# A nanobody interface on a DUF4180 protein

The target is a DUF4180 domain-containing protein from a Spirochaetota bacterium, possibly a single domain of the full protein. Its site is a mostly helical surface bordered by loops. All structures and binding effects described here come from computation, not experiment.

Target sequence: MQFEKRDSPVGTVAVVTMLTNRIEDTGDFLDVLASGASDALVLKVEHLNPAFFDLKTGIAGDMLQKVSTYGKRLLIVGDFDDVESEALRDFIRESNRTGRGVFSNSLETGIAALR

Starting nanobody sequence: QVQLQESGGGLVQAGGSLRLSCAASGGTSSIKIMAWFRQAPGKAREFAAGILWKGGSTDYEDSVKGRFTISRDNAKNTMYLQMNSLKPEDTAVYYCAADDFYRRSGGTGGTSDIYWGKGTQVTVSS

The two are predicted to dock like this:
Amino acid sequence: MQFEKRDSPVGTVAVVTMLTNRIEDTGDFLDVLASGASDALVLKVEHLNPAFFDLKTGIAGDMLQKVSTYGKRLLIVGDFDDVESEALRDFIRESNRTGRGVFSNSLETGIAALR
Amino acid sequence: QVQLQESGGGLVQAGGSLRLSCAASGGTSSIKIMAWFRQAPGKAREFAAGILWKGGSTDYEDSVKGRFTISRDNAKNTMYLQMNSLKPEDTAVYYCAADDFYRRSGGTGGTSDIYWGKGTQVTVSS
Repeated sequence: MQFEKRDSPVGTVAVVTMLTNRIEDTGDFLDVLASGASDALVLKVEHLNPAFFDLKTGIAGDMLQKVSTYGKRLLIVGDFDDVESEALRDFIRESNRTGRGVFSNSLETGIAALR
Repeated sequence: QVQLQESGGGLVQAGGSLRLSCAASGGTSSIKIMAWFRQAPGKAREFAAGILWKGGSTDYEDSVKGRFTISRDNAKNTMYLQMNSLKPEDTAVYYCAADDFYRRSGGTGGTSDIYWGKGTQVTVSS
């Protein structure tokens, strides 16, 4: 896997530029999170198993809990404007409010929202 | 089940050094991350340093970066934390943690559990 390192208000950011394999579960996420070795990790939606965005799987919650546990930040870049699931919209809104796990349409806006 | 035993804590003057050890036993093959957390008096337990079990990549909280070094001895299933240039603010109970992720056969998803040691006290005096 490959990262591009950047600076941000919350410290060093590891932007994933290539993954050999899609992140399928919490175990794969932990491998990427730790390999980035930065204060924040940036992923794109296509890096994640679509099951991440089905809240009944519990994967999204697990990932954000791990981010919090390890004192990190997470940004997921993708199109979140027309999310149909009310539960997922509420989940994203709450996560964005805290700034620890941010879902944003834009890399630059997303990085600026990390807290 | 994974069992963790910390050692090496104690009292040290500011500027001094300590080395903590955490011996892991039991079913260690599914561990993803080994880590040190610390809990200062009246505060929440917080991440200090971590190491990927297989890849060996290390990561540190900003407050300890450059002063603490995490390492692993695979032959002994033991993790270490070398703590240099200690400050009174480093006073805490230090917990060894193992983040264990067990994948279900033939599917996506799995079970993630964190196992904790009992902790070892580190006290840094002025």

Numbering is sequential along each chain, without an antibody numbering scheme. The target offers nonpolar surface at Leu30, Ala34, Ala37 and Tyr70, acids at Asp25, Asp28, Asp31 and Asp39, and bases at Lys66 and Lys72. Changes are always in the binder. Each mutant is built on and compared with the reference, the best design so far.

## The CDR3 and CDR2 loops

Asp113Lys is predicted to boost binding and becomes the reference. Neither side chain at this CDR3 position keeps a steady hold on the target, so contacts do not explain the gain.

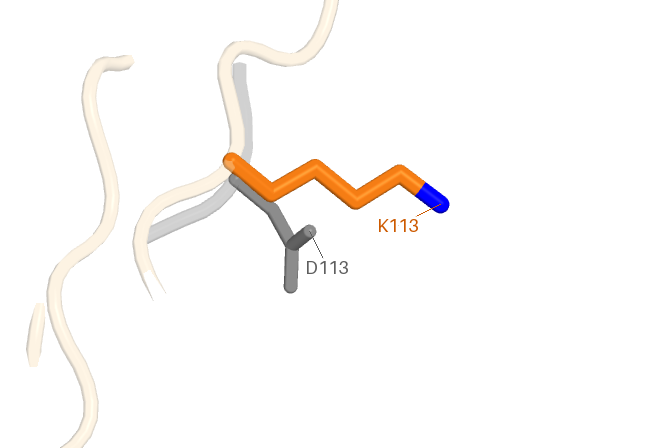
Asp113Lys has no target residue near enough to draw; close-ups show old side chains in gray, new ones in orange and target residues in blue. In every panel, a dashed line is a polar contact in that particular model; the description keeps to bonds found in a majority of the models.

With Leu52Phe+Ser57Arg in CDR2, the modelled interface deteriorates sharply. Leu52 rests against the target's Asp31 and Ala34, whereas phenylalanine keeps only Ala34. Arginine lies against target Ser35, which Ser57 only grazed, and binder Asp59 loses contact with target Ala37.

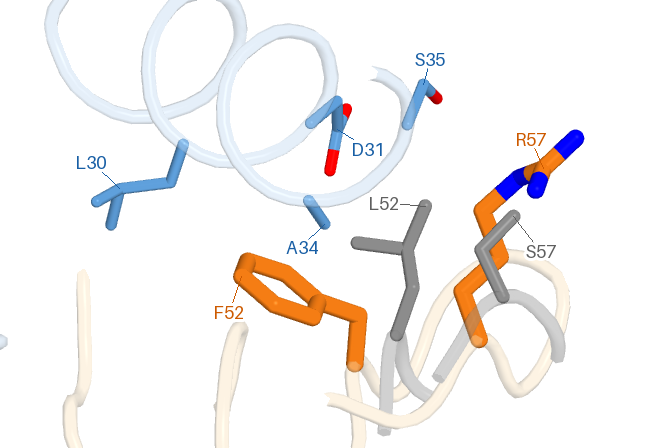
Leu52Phe+Ser57Arg beside target Leu30, Asp31, Ala34 and Ser35.

Leu52Phe alone is also expected to reduce affinity greatly. The same contacts with target Asp31 and Ala37 disappear, so the damage does not require Arg57. The bulky ring may fit poorly against the helix and displace its CDR2 neighbors.

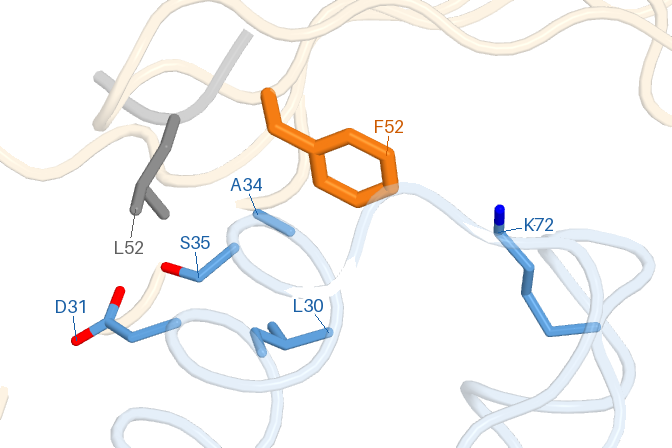
Leu52Phe with target Asp31, Ala34 and nearby residues.

Arg103Met, in CDR3, is computed to be highly unfavorable. Arginine forms salt bridges with the target's Asp25 and Asp28, while methionine merely leans on Asp25. A long side chain without positive charge is apparently not enough for this acidic patch.

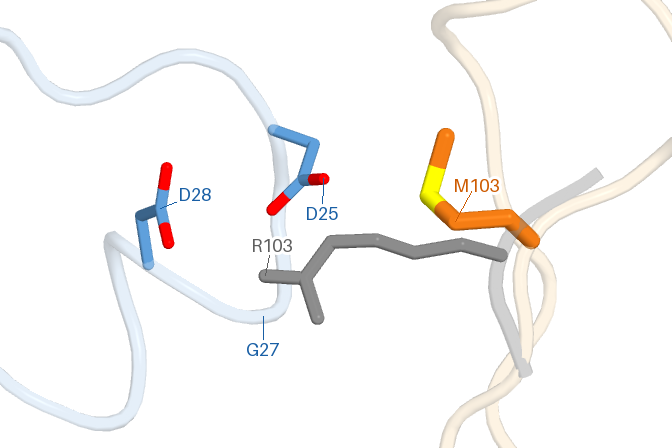
Arg103Met facing target Asp25, Gly27 and Asp28.

The modelled interaction gets stronger with Thr58Ile+Thr111Glu, and both changes enter the reference. Position 58 only brushes target Ala37 before and after, and position 111 makes no lasting contact. The contacts offer no explanation, and neither change can be credited alone.

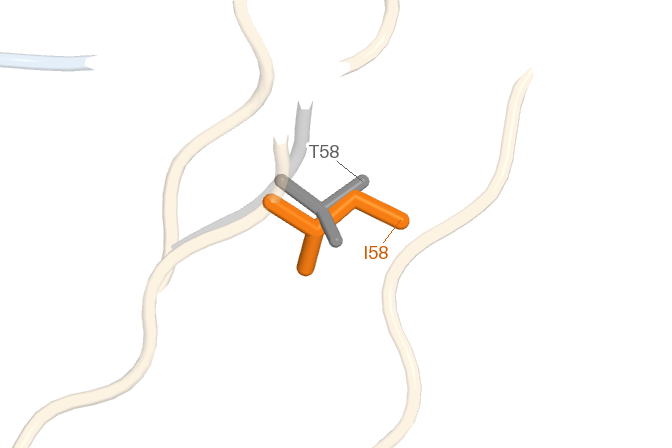
Thr58Ile, with no target residue close enough to show.

## The charged borders of the site

Asp59Glu+Ser112Tyr is predicted to diminish binding severely, and no reliable pose emerges. In the reference, Asp59 touches target Ala37 and forms a salt bridge with Lys72, while Ser112 hydrogen-bonds to target Lys66. Both replacements are larger and might crowd the interface, but their effects cannot be separated.

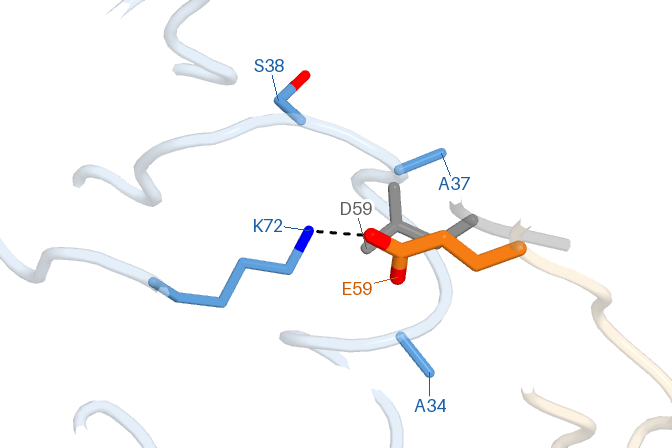
Asp59Glu near target Ala34, Ala37, Ser38 and Lys72.

Asp59Asn is expected to reduce affinity substantially. The amide lies against target Lys72 and hydrogen-bonds to it and to the backbone of Ala34, and binder Lys65 gains a salt bridge with target Asp39. These additions seem not to repay the loss of the Lys72 charge pairing and the Ala37 packing.

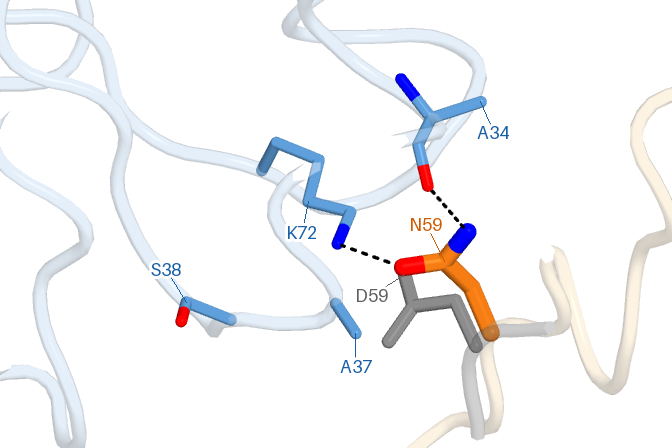
Asp59Asn among target Ala34, Ala37, Ser38 and Lys72.

For Phe101Gln+Arg103Gly, the modelled interaction gets much weaker. Phe101 covers the target's Asp25, Thr26 and Gly27, but glutamine misses Asp25, and glycine at 103 makes no stable contact. Losing the arginine could suffice, given Arg103Met, so the cost of glutamine is unknown.

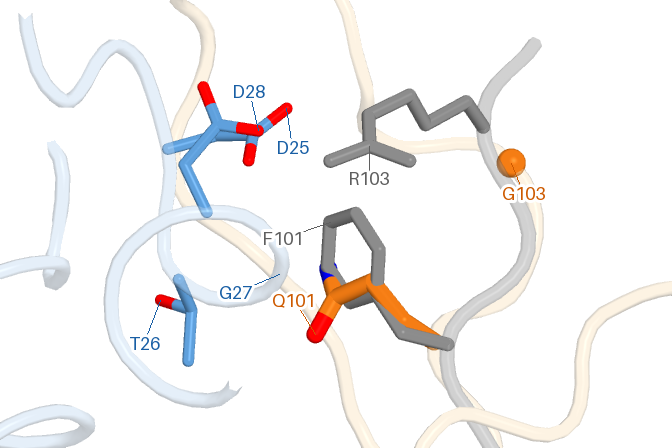
Phe101Gln+Arg103Gly opposite target Asp25, Thr26, Gly27 and Asp28.

Phe101Arg+Arg103Asp+Ser112Arg is computed to be strongly unfavorable and yields no trustworthy pose. It would put an acid beside target Asp25 and Asp28, a base beside target Lys66, and a charge where Phe101 packed. Repulsion is a plausible cause, though no new contacts can be read.

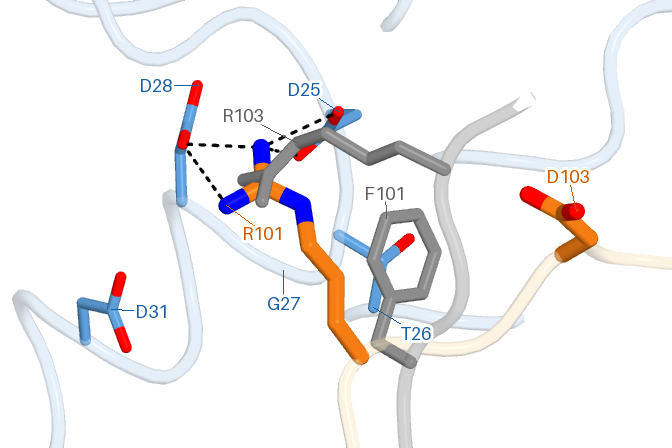
Phe101Arg and Arg103Asp near target Asp25, Asp28 and surrounding residues.

## The helical face and its rim

Ile33Tyr, in CDR1, leaves predicted binding essentially unchanged and is not retained. Both side chains contact the target's Leu30, Ala34 and Tyr70, and binder Asp99 gains packing against target Leu30 and Lys66. The patch appears to accommodate an aromatic ring without rewarding it.

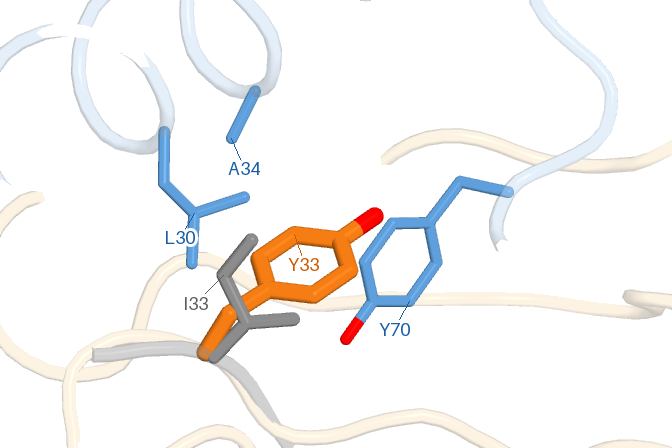
Ile33Tyr against target Leu30, Ala34 and Tyr70.

The modelled interface deteriorates markedly with Ser57Leu+Asp59Gln+Arg103Tyr. Leu57 hardly reaches target Ala34. Gln59 gives up the salt bridge and the Ala37 contact, instead hydrogen-bonding to target Asp39 and the Gly71 backbone and resting on Gly71 and Lys72. The binder's Ile58 backbone bonds to Lys72, its Lys65 pairs with Asp39, and its Asp62 no longer sits near that acid. Tyr103, however, only lies against target Asp25. The lost salt bridges at 59 and 103 probably outweigh the gains.

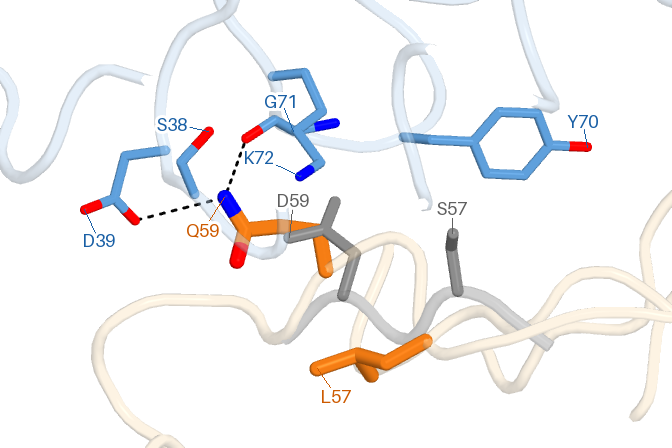
Asp59Gln and Ser57Leu near target Asp39, Gly71 and Lys72, with the old binder laid onto the new pose.

Leu52Phe+Ser57Asp+Asp99Glu is predicted to diminish binding greatly. Like Asp99, Glu99 forms a salt bridge with target Lys66 and a hydrogen bond with Tyr70, though its packing shifts from Tyr70 to Lys66. Asp57 skims target Ser35, and binder Lys54 gains a salt bridge with target Asp31. Phe52 again misses Asp31, and Asp59 again leaves Ala37, so phenylalanine may account for the result.

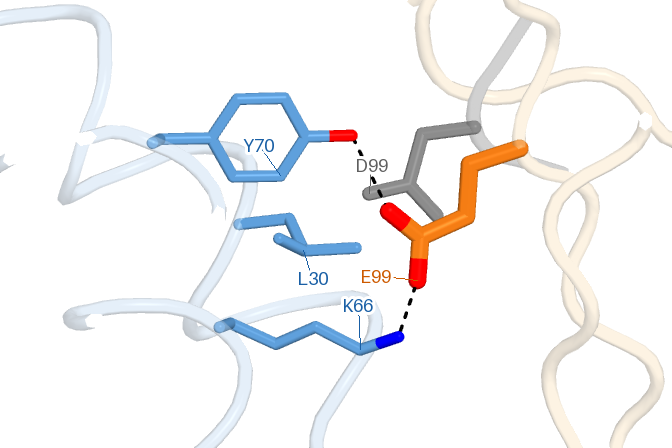
Asp99Glu beside target Leu30, Lys66 and Tyr70.

Ile33Val+Leu52Glu+Arg103Asn is expected to reduce affinity drastically, with no dependable pose. It shortens the side chain over target Leu30 and Tyr70, sets an acid near target Asp31, and removes the arginine facing Asp25 and Asp28. Any of these could contribute.

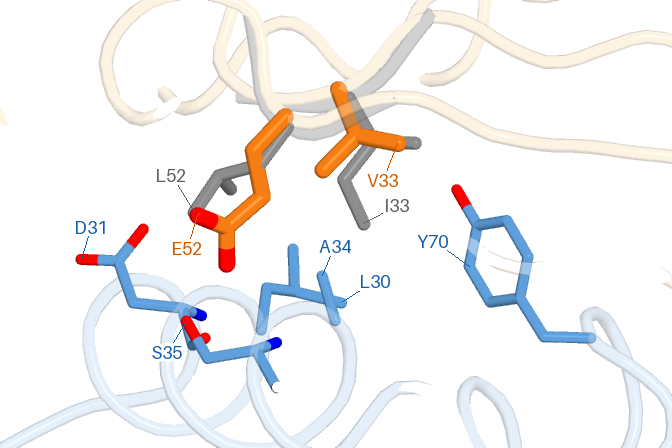
Leu52Glu and Ile33Val near target Leu30, Asp31, Ala34 and Tyr70, with the mutant laid onto the earlier design's pose.

Leu52Val is computed to be unfavorable, though less so than Leu52Phe. Valine keeps target Ala34 but seems too short to reach Asp31. A smaller and a larger residue thus lose the same contact, suggesting that shape matters here.

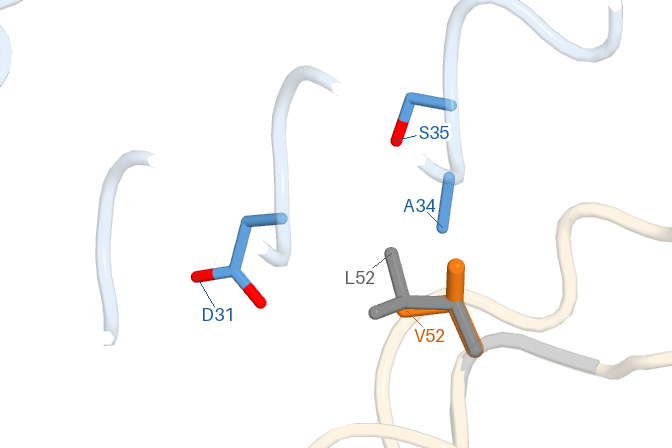
Leu52Val facing target Asp31, Ala34 and Ser35.

With Leu52His+Asp59Leu+Ser112Thr, the modelled interface improves, and all three changes are kept. His52 preserves packing against target Asp31 and Ala34 and adds hydrogen bonds to Asp31 and Ser35. Leu59 trades the salt bridge for nonpolar contact with target Ala34, Ala37 and Lys72, perhaps compensating as the amides could not. Thr112 retains the hydrogen bond to target Lys66 and also touches Leu30.

Elsewhere, binder Lys32 and Asp99 gain packing against target Asp31 and Leu30, respectively, while Phe101 leaves target Thr26 and Arg103 loses its bridge to Asp28. No mutant isolates any of the three changes, so the gain belongs to the combination.

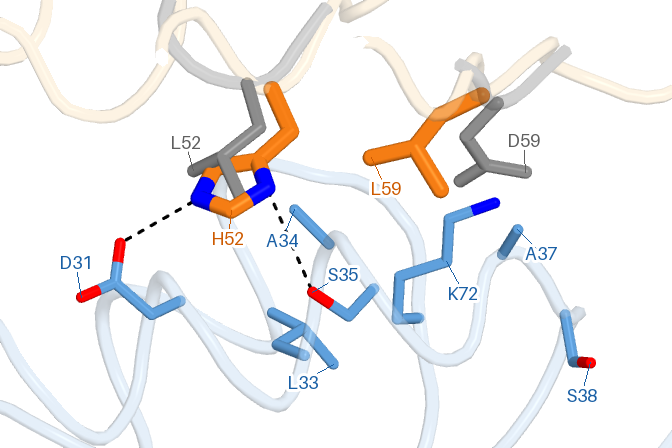
Asp59Leu and Leu52His along target Asp31, Ala34, Ser35, Ala37 and Lys72.

## The assembled interface

The best design carries Leu52His+Thr58Ile+Asp59Leu+Thr111Glu+Ser112Thr+Asp113Lys. It is predicted to bind far better than the starting nanobody, and its interface is modelled with confidence.

Final sequence: QVQLQESGGGLVQAGGSLRLSCAASGGTSSIKIMAWFRQAPGKAREFAAGIHWKGGSILYEDSVKGRFTISRDNAKNTMYLQMNSLKPEDTAVYYCAADDFYRRSGGTGGETKIYWGKGTQVTVSS

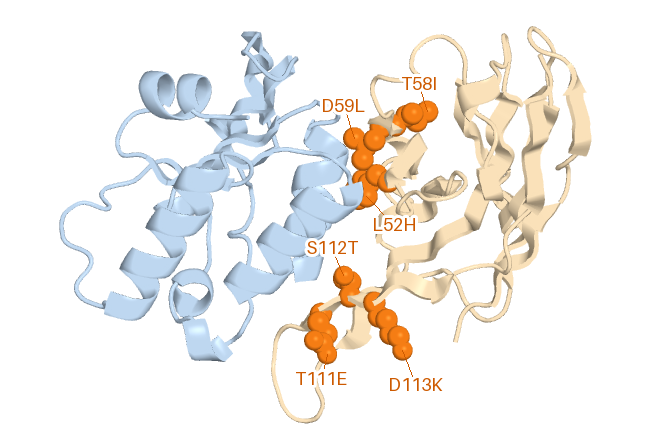
The final complex, with the target pale blue, the binder pale orange and side chains that differ from the start as orange spheres.

## What the target wants

The predictions favor a nonpolar core over the target's Leu30, Ala34 and Tyr70, supplied by isoleucine or tyrosine at binder position 33, with framework Phe37 and Phe47 also meeting Tyr70. Around it, binder Lys32 pairs with target Asp31, Asp99 engages Lys66 and Tyr70, and Phe101 covers Asp25 and Gly27. Arginine is favored at 103, as every mutant replacing it is predicted to bind far worse.

Position 52 appears to need a side chain that reaches both Asp31 and Ala34 of the target, as leucine and histidine do. Position 59 suits aspartate or, alongside His52 and Thr112, leucine, both of which touch target Ala37. At 112, the predictions favor a small hydroxyl side chain facing target Lys66. Lys113 and the Ile58 and Glu111 pair are also favored, for reasons the contacts do not reveal.

The models argue against phenylalanine or valine at 52, asparagine at 59 and loss of the charge at 103. Bulky residues at 112 and acids at 52 or 103 are also suspect, although they appear only in combination with other changes.